# Designing a minibinder against a bacterial NitT/TauT family transporter ATP-binding protein

The binder covers a largely hydrophobic surface, made of exposed loops and neighbouring helices and bordered by charged side chains. It belongs to the target, the ATP-binding protein of a bacterial NitT/TauT family transport system. All structures and binding outcomes here are computed, and none is measured.

Target sequence: MLEIRSFSKSFDGRPVFSDFSLSAERGSFTVLLGPSGCGKSTFFDLLMGVLPRDGGCLAIDGREIPDLRGAAAYMTQKDLLLPWKTLAENALLPVTVKRTPTEEDRRRTEDLFSLLGLSGREDFFPGQVSGGMAQRCALARTILFDAPVALLDEPLSALDAITRRTLRGLLLLLQSRFGRTILMVTHDVEEALLLADSILLLSPPPMRILEVLRPEGTKESREDSPSFSGMKRSILDLLREGSR

Starting binder, 73 residues: MKKQIKPIKKFLKQLKDLVSEIKDEEAKEVIESVEEKVEKADDDENLEEVIEYIDDKIQIVYFLLLFGKFKFR

Initially, binder helix 1 lays Phe11 on the target loop running from Leu80 to Trp84. From helix 3, binder Asp55 engages target Trp84 and Lys85, while binder Tyr62, Phe63 and Phe67 cover a patch around target Leu93, Val97 and Phe145. Each variant is compared with the reference, the best design so far, beginning with this one.

## 1. Q4L + K23E + I54V

Predicted affinity rises with Q4L + K23E + I54V. Binder Gln4 has no stable partner, whereas Leu4 rests against target Trp84, a ring that binder position 54 still reaches as valine. The swap at binder position 23 gives up only a faint contact. Extra hydrophobic cover for the tryptophan may explain the gain, though no swap is tested alone. All three carry forward.

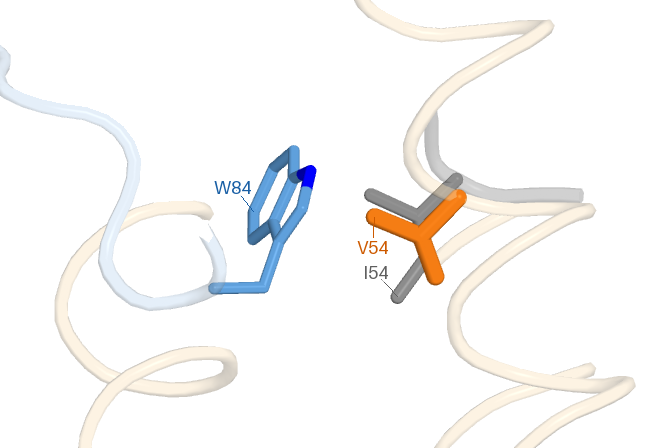
The I54V swap beside target Trp84, with the old side chain gray, the new one orange and the target blue. Each close-up shows one of several predicted models, with close polar atoms joined by dashes; the text follows the consensus of the predictions, so the two can differ.

## 2. F11M + D55M + F63V

F11M + D55M + F63V ranks far worse, and the binder cannot be placed reliably. In the reference, binder Phe11 spans target Leu80 to Trp84, and binder Phe63 covers target Leu93 and Val97. Binder Asp55 hydrogen-bonds to target Trp84 and forms a salt bridge with Lys85. Removing both rings and the charge probably weakens several anchors at once.

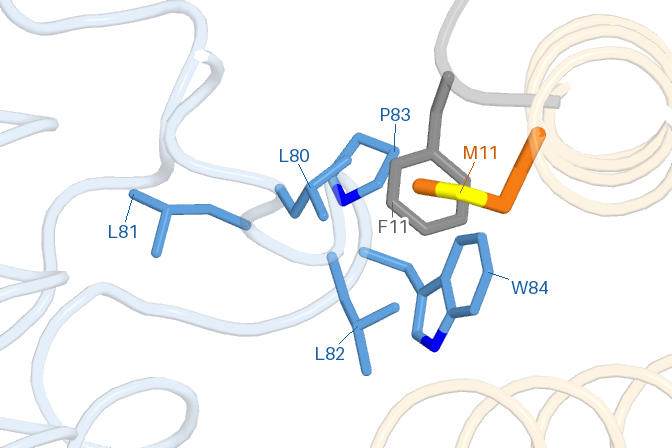
F11M beside the target loop from Leu80 to Trp84.

## 3. P7N + L64M + F70E

The variant P7N + L64M + F70E is predicted to bind more tightly and becomes the reference. Binder Asn7 keeps proline's contact with target Pro83, binder position 64 loosens from target Val50, and binder position 70 loses a marginal contact. The benefit may be indirect, since binder Leu4, Leu66 and Phe67 gain contacts with target Pro83, Leu80 and Leu93, respectively.

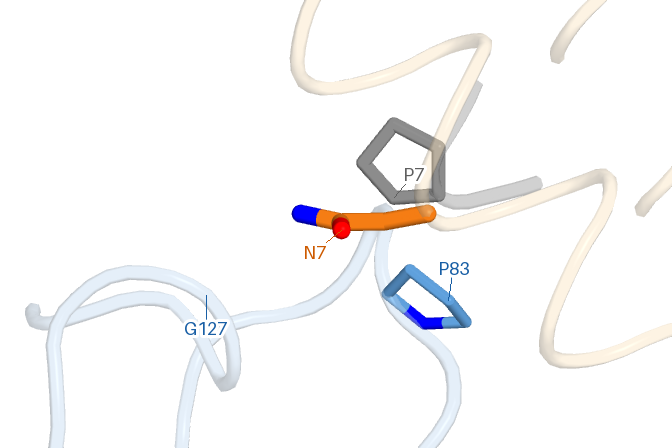
P7N with target Pro83 and Gly127.

## 4. I8V + I58F + F67H

With I8V + I58F + F67H, predicted affinity falls sharply, leaving no dependable pose. Binder Ile8 and Ile58 lie by target Trp84, where shrinking one and enlarging the other could spoil the fit. Binder Phe67 lies against target Leu93, Pro94, Arg141 and Phe145, a mostly nonpolar site that may suit histidine poorly.

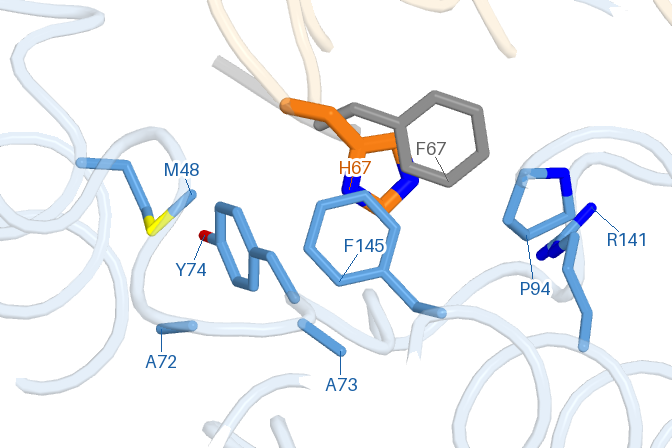
F67H among target Tyr74, Pro94, Arg141 and Phe145.

## 5. L18V + F67Y + K69R

Predicted binding is reduced by L18V + F67Y + K69R. Binder Tyr67 gains a hydrogen bond to target Arg141 but leaves Leu93 and Pro94. The shorter binder Val18 no longer reaches target Leu80, and binder Arg69 brings its positive charge close to target Lys98. Lost packing and repulsion plausibly outweigh the new bond.

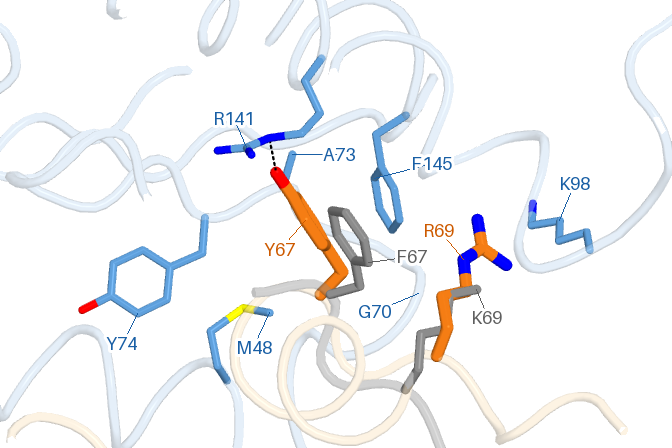
F67Y + K69R with target Ala73, Lys98, Arg141 and Phe145.

## 6. L66Y + F67N + K69T

L66Y + F67N + K69T is predicted to bind far more weakly. Of phenylalanine's partners, binder Asn67 retains only target Phe145, while binder position 66 trades target Leu80 for Tyr74 and Thr76. Binder Tyr62 also loses its hydrogen bond to the target Leu80 backbone and its contacts with Leu82 and Leu93. A small polar amide probably covers this hydrophobic patch poorly.

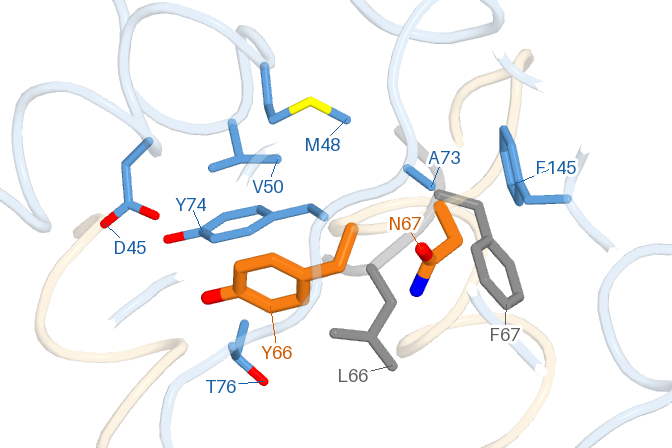
L66Y + F67N near target Tyr74, Thr76 and Phe145.

## 7. L4M + I22M + G68E

Predicted affinity decreases with L4M + I22M + G68E. Binder Met4 keeps leucine's partners, whereas binder Met22 holds target Val50 but loses Asp45 and Leu51. Binder Glu68 adds a salt bridge to target Lys98. Replacing a flexible glycine might strain the binder loop, but the contacts do not single out a cause.

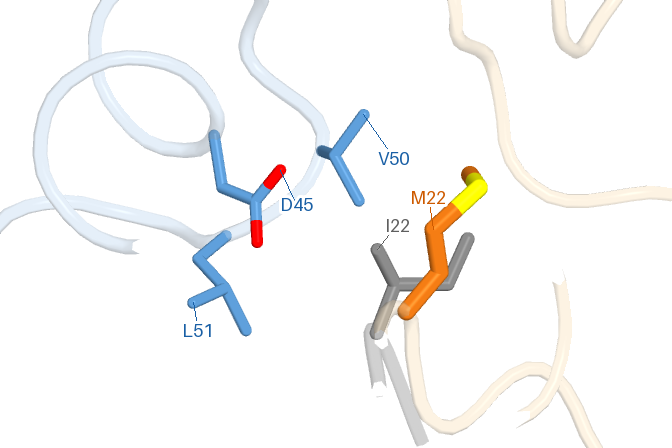
I22M beside target Asp45, Val50 and Leu51.

## 8. I22N + F63H + L66F

I22N + F63H + L66F improves predicted binding, and all three swaps enter the reference. The pose shifts. Where binder Leu66 touched target Leu80, Phe66 meets target Tyr74 and Phe145 and makes a backbone-to-backbone hydrogen bond with Gly70. Binder Gln59 now reaches target Leu93 and Val97, and binder Tyr62 also gains Val97.

In exchange, binder Asn22 keeps only target Val50, binder His63 keeps only target Val97, and binder Leu18 and Tyr62 leave target Leu80. The new aromatic packing and seating appear to outweigh these losses.

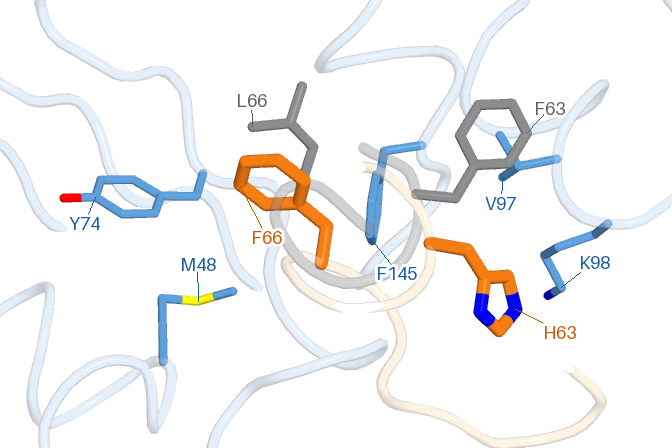
F63H + L66F with target Tyr74, Val97 and Phe145, the old binder superimposed on the new pose.

## 9. I8T + L15I + Y62W

Predicted binding is essentially unchanged by I8T + L15I + Y62W, so the reference stays. Binder Trp62 keeps target Leu93 and Val97 and extends to Pro94 and Phe145. Binder Thr8 still meets target Trp84, and binder position 15 still only grazes target Leu80. The larger ring's added contacts bring no net gain in this combination.

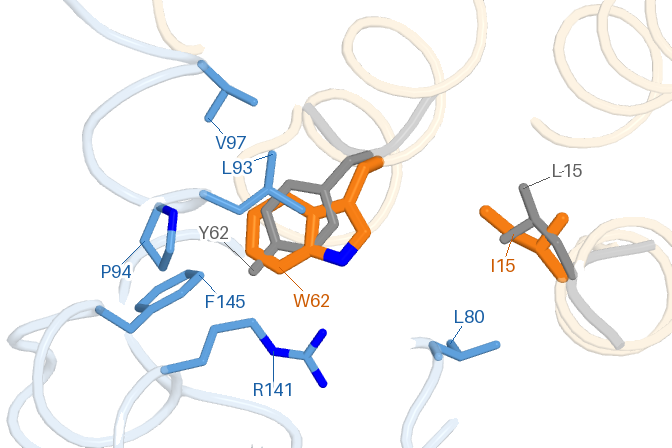
L15I + Y62W with target Leu80, Leu93, Pro94, Val97 and Phe145.

## 10. I8T + Q59E + M64I

For I8T + Q59E + M64I, predicted affinity falls steeply. All three positions keep their partners, and binder Glu59 even adds a salt bridge to target Lys85, although binder Phe67 loses target Gly70. These contacts do not explain so large a drop. One possibility is the cost of stripping water from a carboxylate held against target Leu93 and Val97.

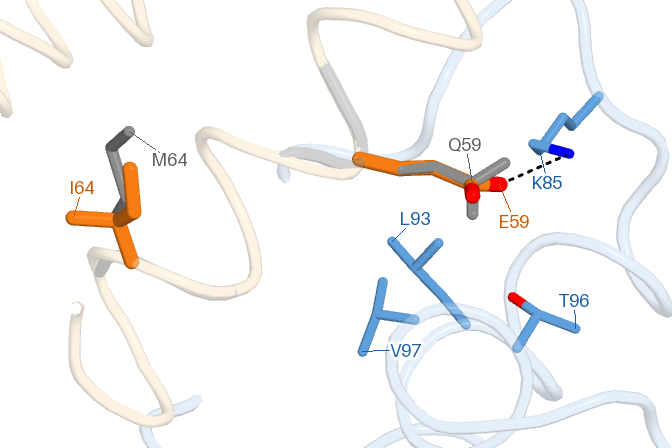
Q59E + M64I with target Lys85, Leu93, Thr96 and Val97.

## 11. Q14N + Y62W + F67M

Q14N + Y62W + F67M ranks about level with the reference and is not kept. Binder Asn14 adds a hydrogen bond to target Lys78, and binder Trp62 again widens its reach. Binder Met67 retains target Val97, Lys98 and Phe145 but loses Gly70 and Pro94. Being hydrophobic, methionine may be a workable substitute, though the other swaps could mask a cost.

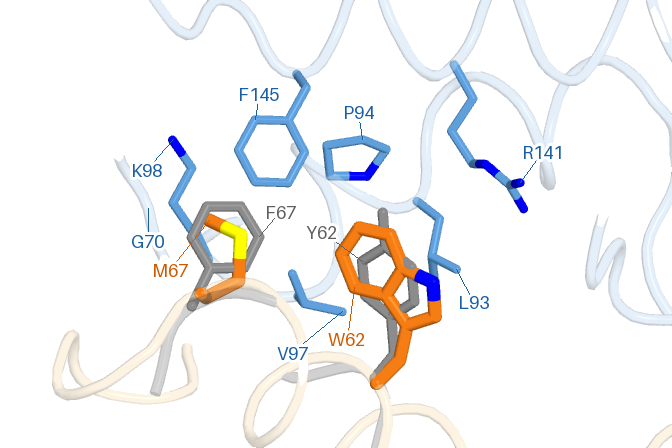
Y62W + F67M among target Leu93, Pro94, Val97, Lys98 and Phe145.

## 12. I8W + D55M + F66M

I8W + D55M + F66M greatly reduces predicted binding, and no trustworthy pose emerges. Methionine cannot reproduce binder Asp55's polar bonds to target Trp84 and Lys85, nor binder Phe66's ring contacts with target Tyr74 and Phe145. Bulky binder Trp8 may also crowd target Trp84. D55M has now twice accompanied a lost pose, which is suggestive without isolating it.

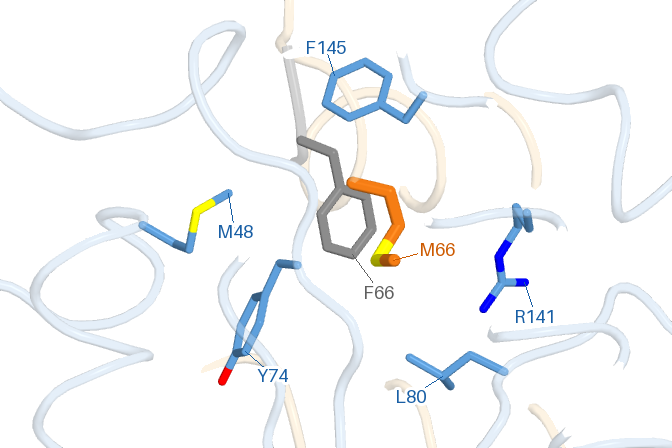
F66M near target Met48, Tyr74 and Phe145.

## 13. L15V + L65A + F66Y

The variant L15V + L65A + F66Y is predicted to bind much more weakly. Binder Tyr66 keeps phenylalanine's contacts, adding target Met48 and a hydrogen bond to the Tyr74 backbone. Binder positions 15 and 65 keep their partners, but binder Phe67 loses target Gly70 and Pro94. Accommodating the hydroxyl may displace that neighbouring ring, though the size of the loss remains unexplained.

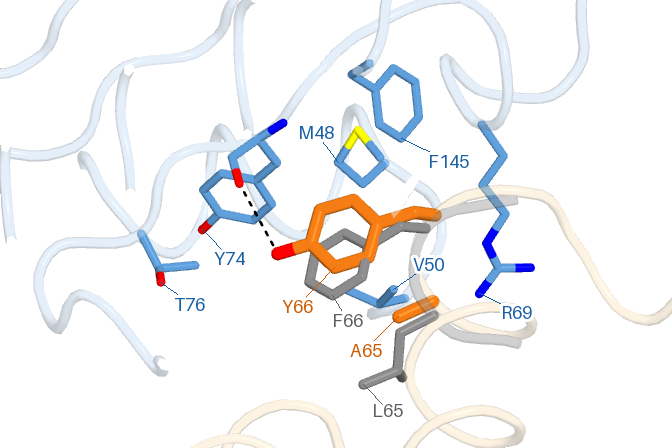
L65A + F66Y with target Met48, Arg69, Tyr74 and Phe145.

## 14. E23D + I58K + L65K

E23D + I58K + L65K ranks far worse, with no reliable placement of the binder. In the reference, binder Ile58 leans on target Trp84, binder Leu65 bonds through its backbone to target Arg69, and binder Glu23 merely brushes target Pro52. Putting charges at the two hydrophobic positions seems a likelier cause than shortening a peripheral acid.

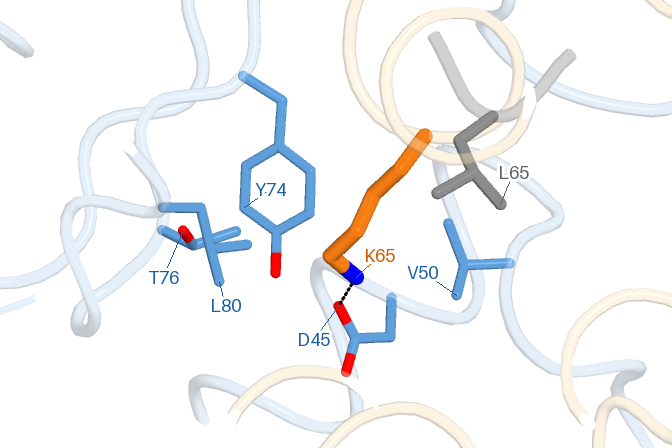
L65K with target Asp45, Val50, Tyr74, Thr76 and Leu80.

## 15. N22F + Q59I + F67R

With N22F + Q59I + F67R, predicted affinity decreases greatly. Binder Arg67 hydrogen-bonds to the target Pro94 backbone, but sacrifices most of phenylalanine's packing and approaches the like-charged target Lys98. Binder Ile59 loses target Leu93, and binder Phe66 loses target Phe145. Binder Phe22 gains target Asp45, apparently too little to offset the disturbed hydrophobic patch.

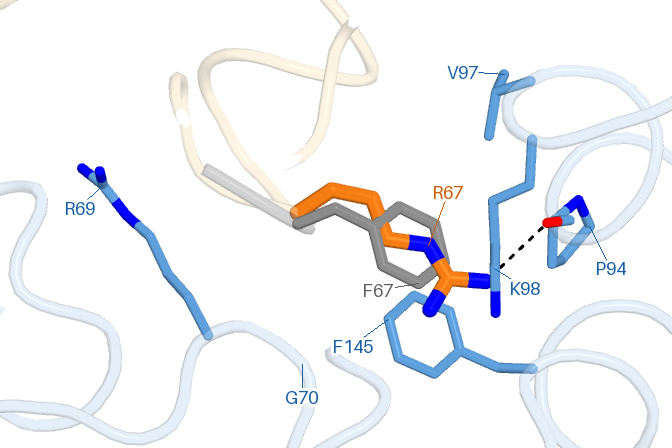
F67R among target Pro94, Val97, Lys98 and Phe145.

## 16. Q14N + V54A + G68S

Q14N + V54A + G68S leaves predicted binding about the same, and the reference stands. Though shorter, binder Asn14 and Ala54 still reach target Lys78 and Trp84, respectively, while binder Ser68 stays marginal. Changes elsewhere may cancel: binder Leu4 loses target Trp84, for example, while binder Ile58 gains target Leu82.

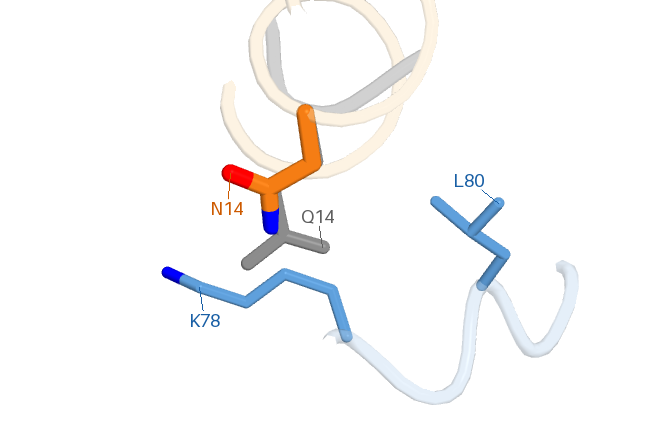
Q14N beside target Lys78 and Leu80.

## 17. Q14D + E23K + Q59K

Predicted affinity holds roughly steady with Q14D + E23K + Q59K, which is not adopted. Binder Asp14 and Lys23 form new salt bridges with target Lys78 and Asp45, respectively. Binder Lys59, however, loses target Leu93 and sits near the positive Lys85. The effects may offset each other, and exposed salt bridges often contribute little because water competes for the charges.

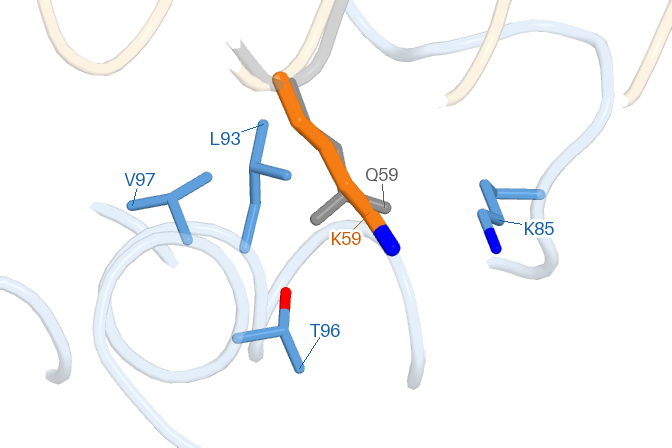
Q59K with target Lys85, Leu93, Thr96 and Val97.

## The final design and what the target wants

The best design is variant 8, which ranks far better than the start. It carries Q4L + K23E + I54V, then P7N + L64M + F70E, then I22N + F63H + L66F.

Final sequence: MKKLIKNIKKFLKQLKDLVSENEDEEAKEVIESVEEKVEKADDDENLEEVIEYVDDKIQIVYHMLFFGKEKFR

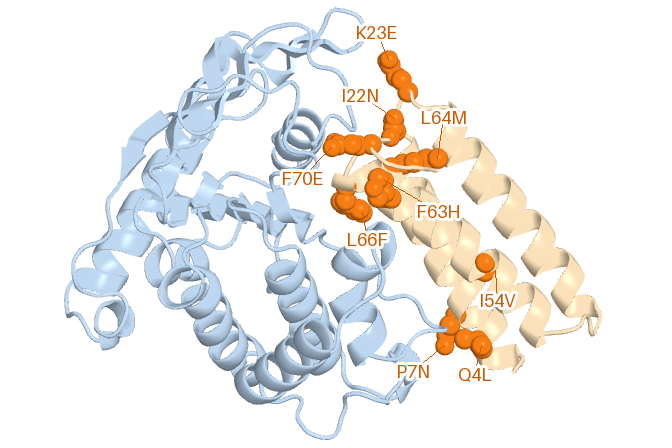
The final complex, with the target pale blue, the binder pale orange and side chains that differ from the start as orange spheres.

The predictions favor two anchoring regions, although grouped swaps make each position's preference an inference. At the target's Leu80 to Lys85 loop, they favor aromatic binder Phe11 and mostly aliphatic side chains at binder positions 4, 8, 51, 54 and 58 around target Trp84. Binder Asp55 completes this region with its hydrogen bond and salt bridge.

At the patch formed by target Tyr74, Leu93, Pro94, Val97 and Phe145, they favor phenylalanine at binder positions 66 and 67, with methionine a possible alternative at 67. Support comes from tyrosine or tryptophan at binder position 62, glutamine at 59 and histidine at 63. Binder positions 14 and 23, at the rim, appear to accept varied polar residues.

The predictions disfavor variants that remove binder Phe11 or Asp55, put lysine or phenylalanine at 58, tyrosine at 66, or a more polar side chain at 67. Extra hydrogen bonds and salt bridges do not reliably raise predicted affinity, so the modelled results favor preserving hydrophobic fit first.